# Shaping a minibinder against CutA

The site on the archaeal divalent-cation tolerance protein CutA posed a mixed chemical problem. Methionines, prolines and aromatic rings lay beside acidic side chains and exposed loop backbone, so a binder had to cover greasy surface without depriving polar groups of partners.

The target sequence: MDKTIWLVQTTLPGNMIEPMIGDWSTDFVRDGLTKCVQRSKITSIYEWEKNIQNSEEWRLQMKVTNEKKDILIKLIKEKHPYDLPQIIYWKVETTSDYARWVEE

The starting minibinder, 77 residues long: DAERRARIAARIDALLADIARILAEDRYSDEVKRAVRWFQRFLVRFREGLLALATDDDADEMRSFLEEVARGKPIGR

This is the structural model for those sequences.
Amino acid sequence: MDKTIWLVQTTLPGNMIEPMIGDWSTDFVRDGLTKCVQRSKITSIYEWEKNIQNSEEWRLQMKVTNEKKDILIKLIKEKHPYDLPQIIYWKVETTSDYARWVEE
Amino acid sequence: DAERRARIAARIDALLADIARILAEDRYSDEVKRAVRWFQRFLVRFREGLLALATDDDADEMRSFLEEVARGKPIGR
């Protein structure tokens, strides 16, 4: 078993209530694309149309195998409420038992 | 509280009606329509299973979300 997995991260609008975040996230777990979705409330500072914005958002982080990564990313794009969503991903090392659980 | 549940149910029904209009109109983008279709399904499930716990603040936020999505939102953050 490889000891590496992928983390895939996106953000969702901060005015989505908890049940909306839960429902949005559960689809990926139910469809077998990820075993674990973590969510946290964050604040983002960015420039948009020459103005500094300060917005609350939800950060979602998903654990996914290499085989399912591209499928997961495609579905995130298809469901996403933003026109140009942040979707970033990177490889991480993990323990063998955890990697095995993610792959099951 | 039956009165609160009825009020919030009516607010959810109004959101569902607005979503139906958005989906019927050609002026909305595919991205907007995908988001409101997900939201439509969520609202049905929320009304069915979570209405007893719902607050007016929840309904306010759900209205705000629909209005933001329908405006064809700026670039993701």

The binder met CutA with its second and third helices and a terminal loop. Each round placed substitutions in the parent sequence, meaning the best binder design up to that point. Every gain, loss and unchanged result described here, like every structure, was estimated by computation rather than measured.

## Round 1: Glu31Asp and Met62Trp

In the binder's second helix, Glu31 sat near the like charge of target Asp83; in its third, Met62 touched target Ile17. The variant ranked worse and could not be placed reliably. Aspartate kept the negative charge and tryptophan added bulk, so either may have been unsuitable.

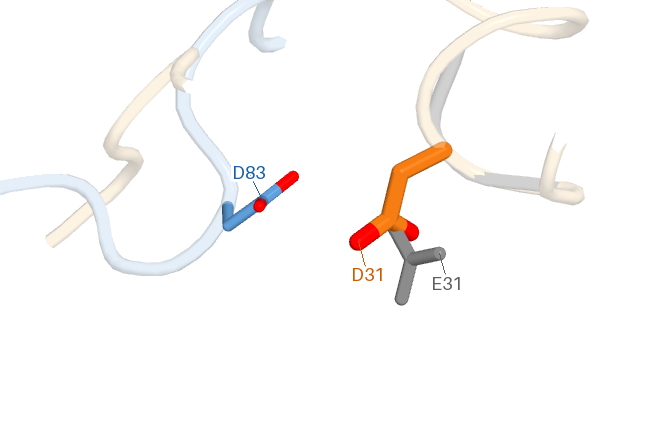
Glu31Asp overlaid on the parent pose near Asp83, with the old side chain gray, the new one orange and the target residue blue. Here and below, any dashes link polar atoms that lie close in one sampled model; a bond that most other predictions lack is treated as absent in the text.

## Round 2: Arg34Thr and Trp38Ser

On the second helix, Arg34 hydrogen-bonded to the backbone of target Glu78, while Trp38 covered target Met16, Met20 and Trp24 and hydrogen-bonded to Asp23. The calculation disfavored the pair. No dependable binding geometry emerged, plausibly because such short side chains could not reach those partners.

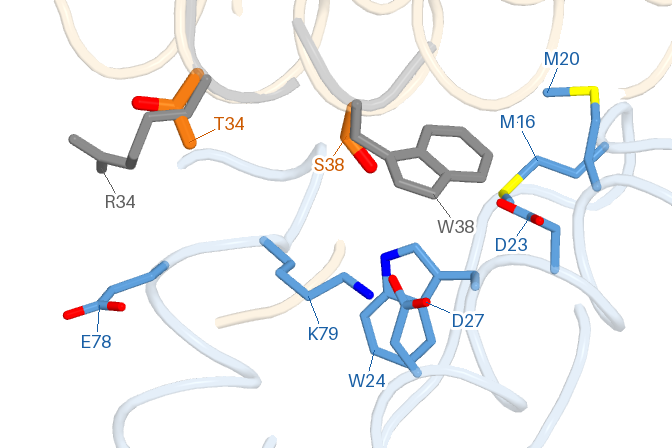
Arg34Thr and Trp38Ser overlaid on the parent pose, near target Met20, Trp24 and Glu78.

## Round 3: Ala35Ile and Phe39Ile

Ala35 and Phe39, both in the second helix, rested against target Pro81 and Met20, respectively. This variant was a better predicted binder and became the parent sequence. Both isoleucines kept those partners. Elsewhere, binder Phe42, Glu61 and Phe65 gained contact with target Ile17, Asn15 and Pro13, respectively, while binder Pro74 left target Trp48. Fuller packing beside Pro81 may have contributed, although neither substitution was tested alone.

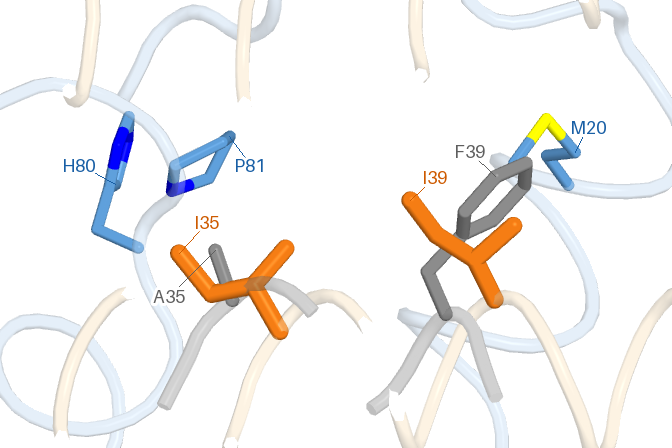
Ala35Ile and Phe39Ile beside target Met20, His80 and Pro81.

## Round 4: Phe42Tyr and Phe65Tyr

Phe42, on the second helix, lay against target Ile17, Pro19, Met20 and Asp23; Phe65, on the third, met target Pro13, Asn15, Met16, Met20 and Pro81. The tyrosines ranked far worse, leaving the binder's placement uncertain. Burying a hydroxyl without a hydrogen-bond partner is costly, which may have mattered at either position.

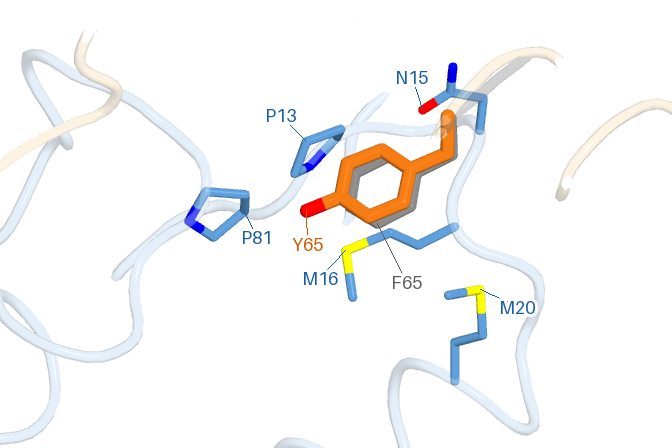
Phe65Tyr overlaid on the parent pose, among target Pro13, Met16, Met20 and Pro81.

## Round 5: Ile35Met and Asp58Glu

Ile35 touched target Pro81, and Asp58, in the third helix, touched target Ile17. The modelled interface deteriorated. Both contacts survived and Met35 also reached target Tyr82, but the binder shifted. Its Arg34 gained a salt bridge to target Asp83, while its Trp38 lost the hydrogen bond to Asp23, and its Phe46 and Leu50 left target Ile17 and Pro19. The losses apparently outweighed the gains.

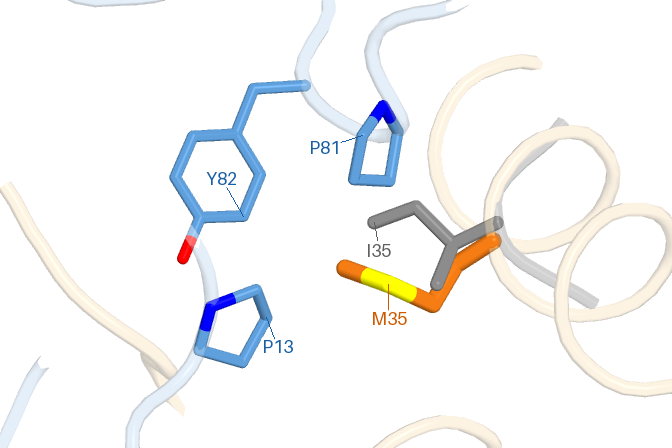
Ile35Met near target Pro13, Pro81 and Tyr82, with the parent overlaid on the new pose.

## Round 6: Ile35Leu and Arg45Phe

Ile35 sat against target Pro81, while Arg45, farther along the same helix, formed a salt bridge with target Asp23. These substitutions were expected to hurt badly, and no trustworthy complex resulted. Losing the charge pair was a plausible cause, though leucine's different branching could also have mattered.

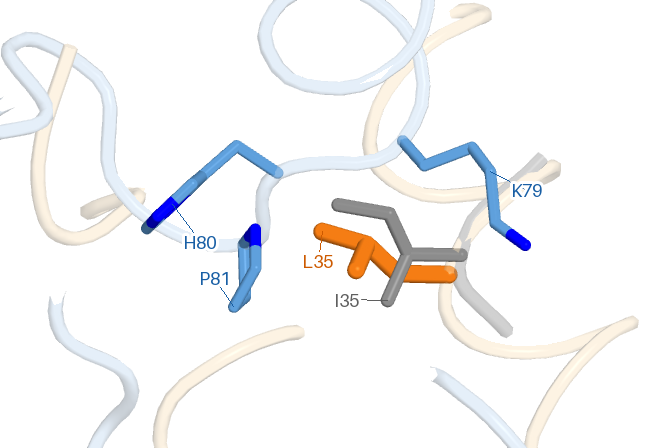
Ile35Leu overlaid on the parent pose, beside target Lys79, His80 and Pro81.

## Round 7: Ile39Val and Phe42Ile

Ile39 and Phe42 shared target Met20, with the ring also covering Ile17, Pro19 and Asp23. The result was a much poorer predicted binder, without a well-defined orientation. The smaller side chains may have left this hydrophobic patch underfilled.

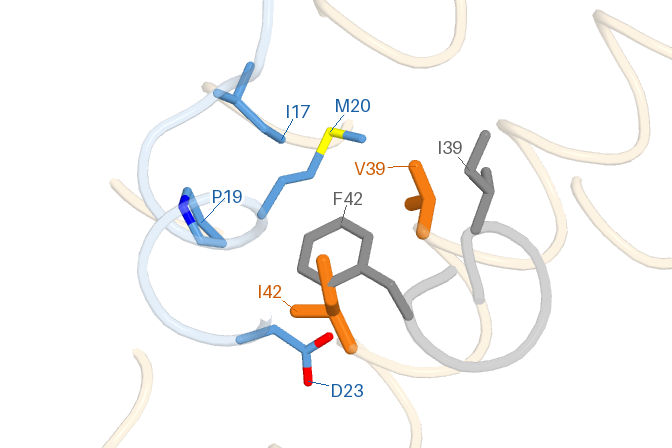
Ile39Val and Phe42Ile near target Ile17, Pro19, Met20 and Asp23.

## Round 8: Asp58Val and Ile75His

Asp58 adjoined target Ile17, and Ile75, in the terminal loop, leaned on target Trp48. The calculation strongly disfavored this combination. One position lost a charge and the other became more polar, but with no reliable structure the cause stayed open.

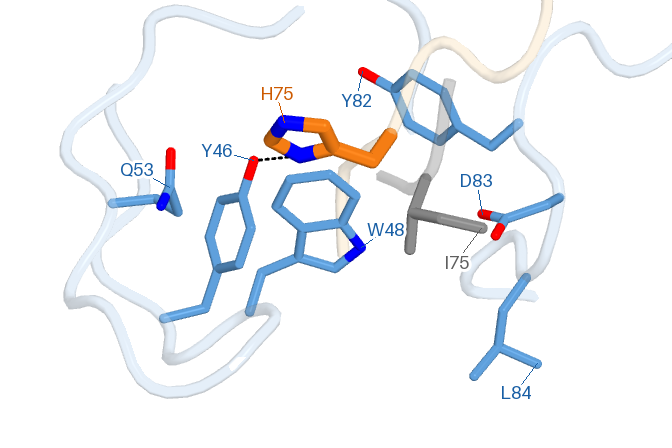
Ile75His near target Tyr46, Trp48, Tyr82 and Leu84.

## Round 9: Trp38Tyr and Leu50Tyr

Trp38 spanned target Met16, Met20 and Trp24, and Leu50, later in the second helix, touched target Pro19. The pair ranked far worse and gave no convincing arrangement. Tyrosine may have been too small to replace the indole, too large to replace leucine, or both.

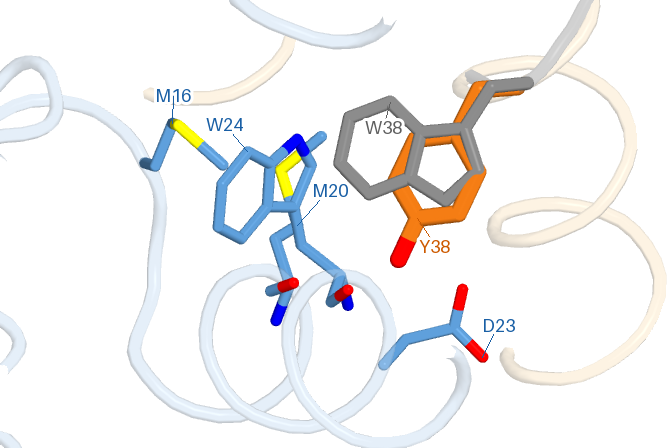
Trp38Tyr overlaid on the parent pose, near target Met16, Met20, Asp23 and Trp24.

## Round 10: Glu61Asn and Pro74Asn

Glu61, in the third helix, contacted target Asn15 and Ile17. In the loop, Pro74 touched target Tyr82 and shared a backbone hydrogen bond with Asp83. The modelled interface improved, and both substitutions were carried forward.

Asn61 kept only Asn15. Asn74 retained proline's contacts and added backbone hydrogen bonds to target Asp83 and Leu84, while binder Lys73 and Gly76 also bonded to that stretch. Proline lacks an amide hydrogen and restricts the chain, so replacing it may have let the loops pair more fully.

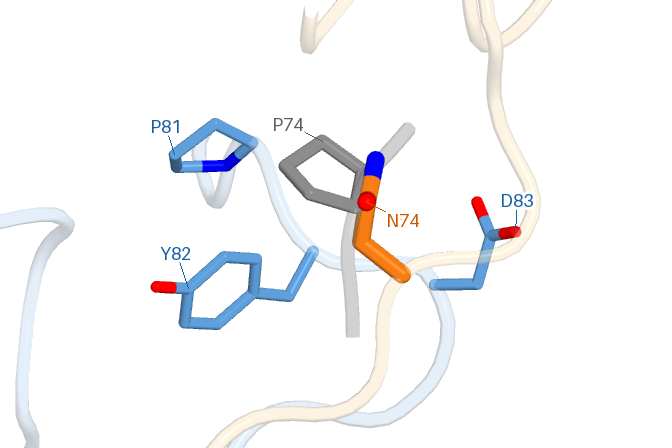
Pro74Asn beside target Pro81, Tyr82 and Asp83.

## Round 11: Phe42Tyr and Arg45Ala

Phe42 covered the target patch around Pro19 and Met20, and Arg45 paired with target Asp23. Predicted binding was much poorer, and the binder's position was unresolved. An added hydroxyl and a deleted salt bridge were both plausible liabilities.

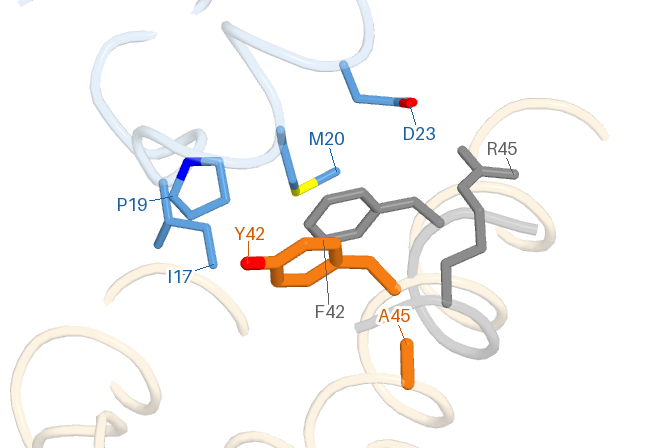
Phe42Tyr and Arg45Ala near target Pro19, Met20 and Asp23.

## Round 12: Glu31His

By now, Glu31 made no persistent contact with CutA. Histidine was favored by the calculation and entered the parent sequence. It hydrogen-bonded to the backbone of target His80, which binder Ile35 now also touched, and binder Arg77 gained a hydrogen bond to target Tyr46. This lone substitution earned the credit, probably by supplying a hydrogen-bond partner and removing negative charge near target Asp83.

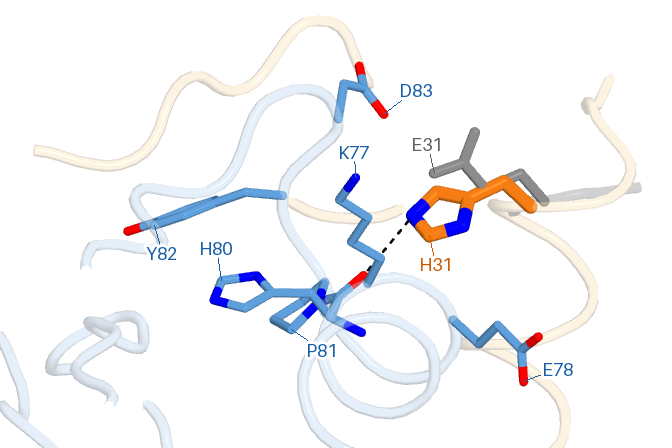
Glu31His near target Glu78, His80 and Asp83.

## Round 13: Asn61Leu and Gly76Val

Asn61 touched target Asn15, while Gly76 paired backbone to backbone with target Leu84. The ranking hardly moved, so the parent sequence stayed. Leu61 added target Ile17, and Val76 kept the backbone bond while nestling against target Tyr82, Leu84, Pro85 and Gln86. Binder Asn74, however, lost a hydrogen bond to target Asp83, perhaps offsetting the extra packing.

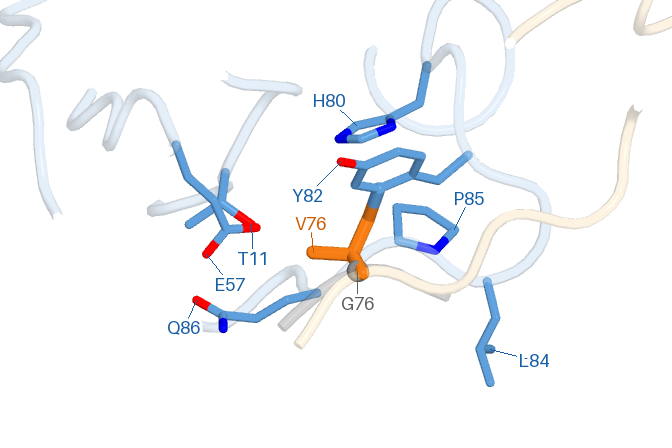
Gly76Val among target Tyr82, Leu84, Pro85 and Gln86.

## Round 14: Ile39Phe and Glu68Met

Ile39 no longer touched the target consistently, and Glu68, in the third helix, hydrogen-bonded to target Asn15. The substitutions were expected to help, and both were kept. The restored Phe39 reached target Met20, and Met68 lay against target Pro13 and Tyr82, although binder Phe42 and Phe65 lost Ile17 and Pro13, respectively. Added hydrophobic coverage likely outweighed the losses. Phenylalanine's return also suggested, without proving, that Ala35Ile had driven the gain in round 3.

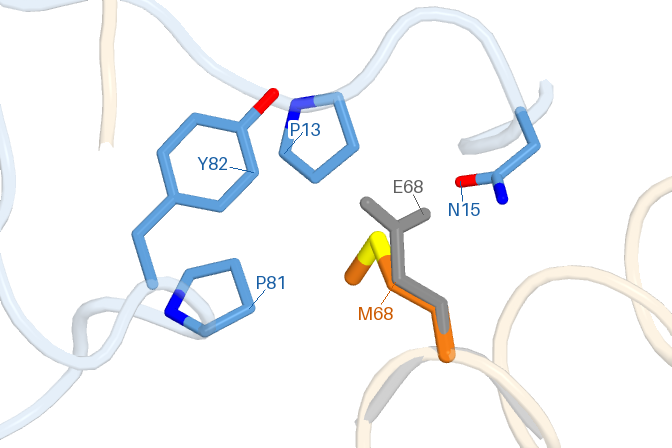
Glu68Met near target Pro13, Asn15, Pro81 and Tyr82.

## Round 15: Phe42Leu and Gly76Arg

Phe42 contacted target Pro19, Met20 and Asp23, and Gly76 bonded to the backbone of target Leu84. This variant ranked worse. Leu42 missed Pro19, Arg76 touched Leu84 without the backbone bond, and binder Asn74 lost part of its hold on target Tyr82 and Asp83. Both thinner packing and looser loop pairing may have contributed.

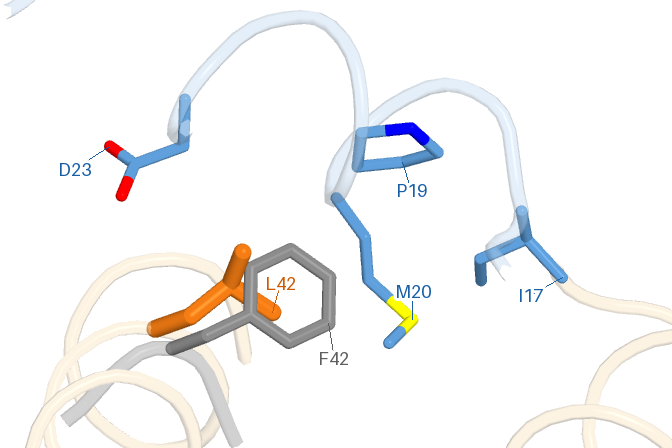
Phe42Leu beside target Ile17, Pro19, Met20 and Asp23.

## Round 16: Trp38Tyr and Phe42Met

Trp38 lay over target Met16, Met20 and Trp24, next to Phe42 on target Pro19, Met20 and Asp23. The modelled interface deteriorated sharply. Tyr38 hydrogen-bonded to Asp23 and the Trp24 backbone but left both target methionines, and Met42 lost Pro19. New polar bonds apparently could not replace the hydrophobic cover.

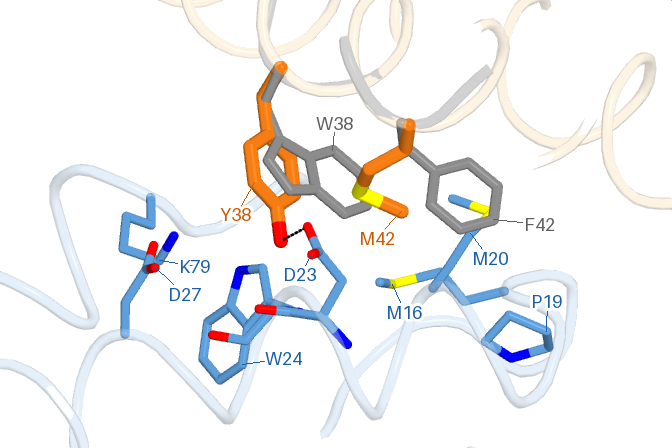
Trp38Tyr and Phe42Met near target Met16, Pro19, Met20, Asp23 and Trp24.

## Round 17: Asn74Lys

Asn74 rested on target Tyr82 and bonded through its backbone to Asp83 and Leu84. Lysine ranked about the same and was not adopted. It preserved those contacts and added a salt bridge to Asp83. Backbone pairing seemed to matter more here than charge, perhaps because water competes well for charged groups.

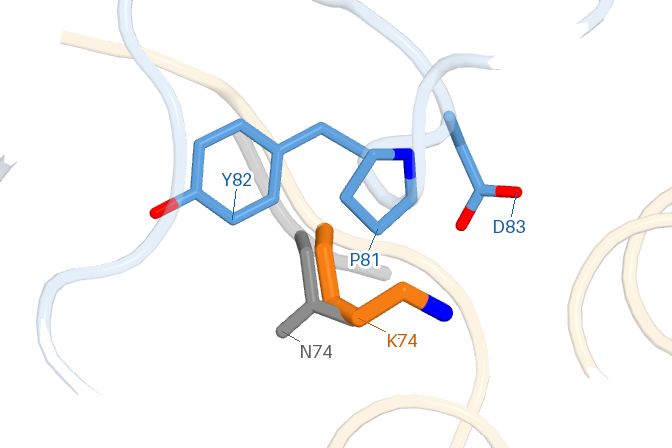
Asn74Lys beside target Pro81, Tyr82 and Asp83.

## Round 18: Ile35Phe and Met62Trp

Ile35 fitted against target Lys79, His80 and Pro81, and Met62 against target Ile17. The aromatic pair was heavily disfavored. Phe35 retained only Pro81, and although Trp62 still met Ile17, binder Phe46, Leu50 and Asn61 lost target Ile17, Pro19 and Asn15, respectively. Either larger ring may have pushed its neighbors away from the target.

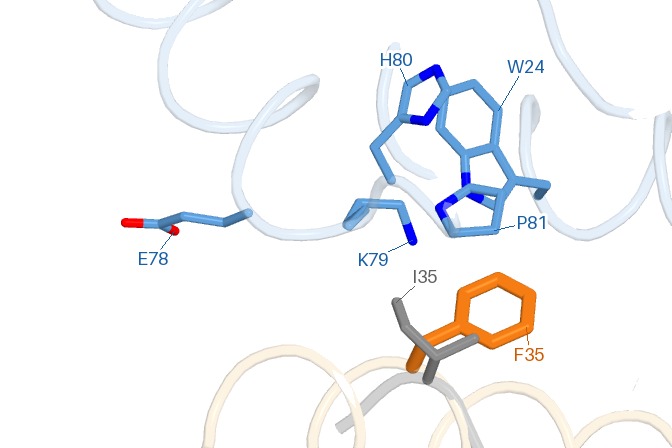
Ile35Phe near target Trp24, Lys79, His80 and Pro81.

## Round 19: Ile35Thr and Asn61Asp

Ile35 contacted target Lys79 through Pro81, while Asn61 touched target Asn15 and Ile17. Predicted binding was essentially unchanged, and the parent sequence stood. Thr35 kept only Pro81, and Asp61 kept both partners. Binder His31 gained a hydrogen bond to the target backbone as Arg34 lost one. Threonine branches at the same carbon as isoleucine, which may explain why it was tolerated.

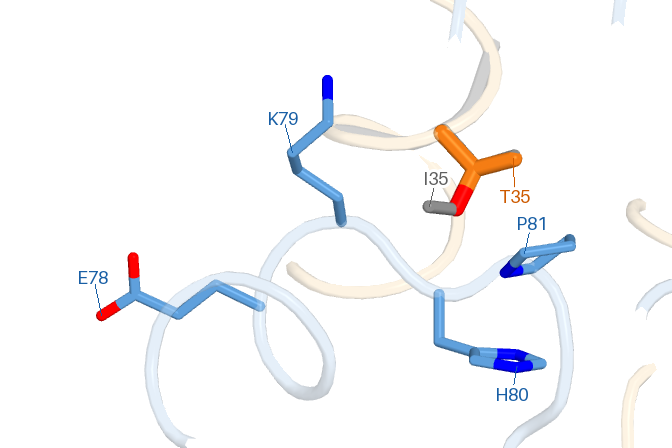
Ile35Thr beside target Glu78, Lys79, His80 and Pro81.

## The resulting design

The best design overall came from round 14: DAERRARIAARIDALLADIARILAEDRYSDHVKRIVRWFQRFLVRFREGLLALATDDDADNMRSFLEMVARGKNIGR

It carried Glu31His, Ala35Ile, Glu61Asn, Glu68Met and Pro74Asn, with position 39 back at phenylalanine. It ranked far better than the start, and its interface was predicted with confidence.

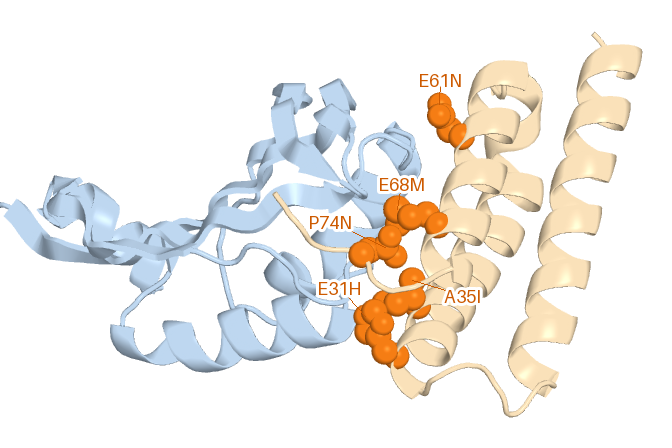
The final complex, with CutA pale blue, the binder pale orange and side chains differing from the start as orange spheres.

## What CutA wanted from a binder

The predictions favored a broad aromatic cover over target Met16, Pro19, Met20 and Trp24, supplied by binder Trp38, Phe39, Phe42 and Phe65. Beside it, binder Arg45 paired with target Asp23, and binder Phe46, Leu50 and Met62 covered target Ile17 and Pro19.

Around target His80 to Tyr82, they favored histidine at binder position 31, a compact, beta-branched isoleucine or threonine at 35, and methionine at 68. In the terminal loop, they favored backbone pairing with target Asp83 and Leu84, which either asparagine or lysine at 74 supported. Position 61 tolerated asparagine, leucine and aspartate.

They disfavored variants that shrank Trp38 or Phe42, added hydroxyls at 42 or 65, removed Arg45, placed tryptophan at 62 or loosened the loop pairing. Because those substitutions came in pairs, individual blame remained an inference. Extra contacts alone did not ensure a better predicted binder; the favored designs added them while preserving the aromatic cover and the loop's backbone bonds.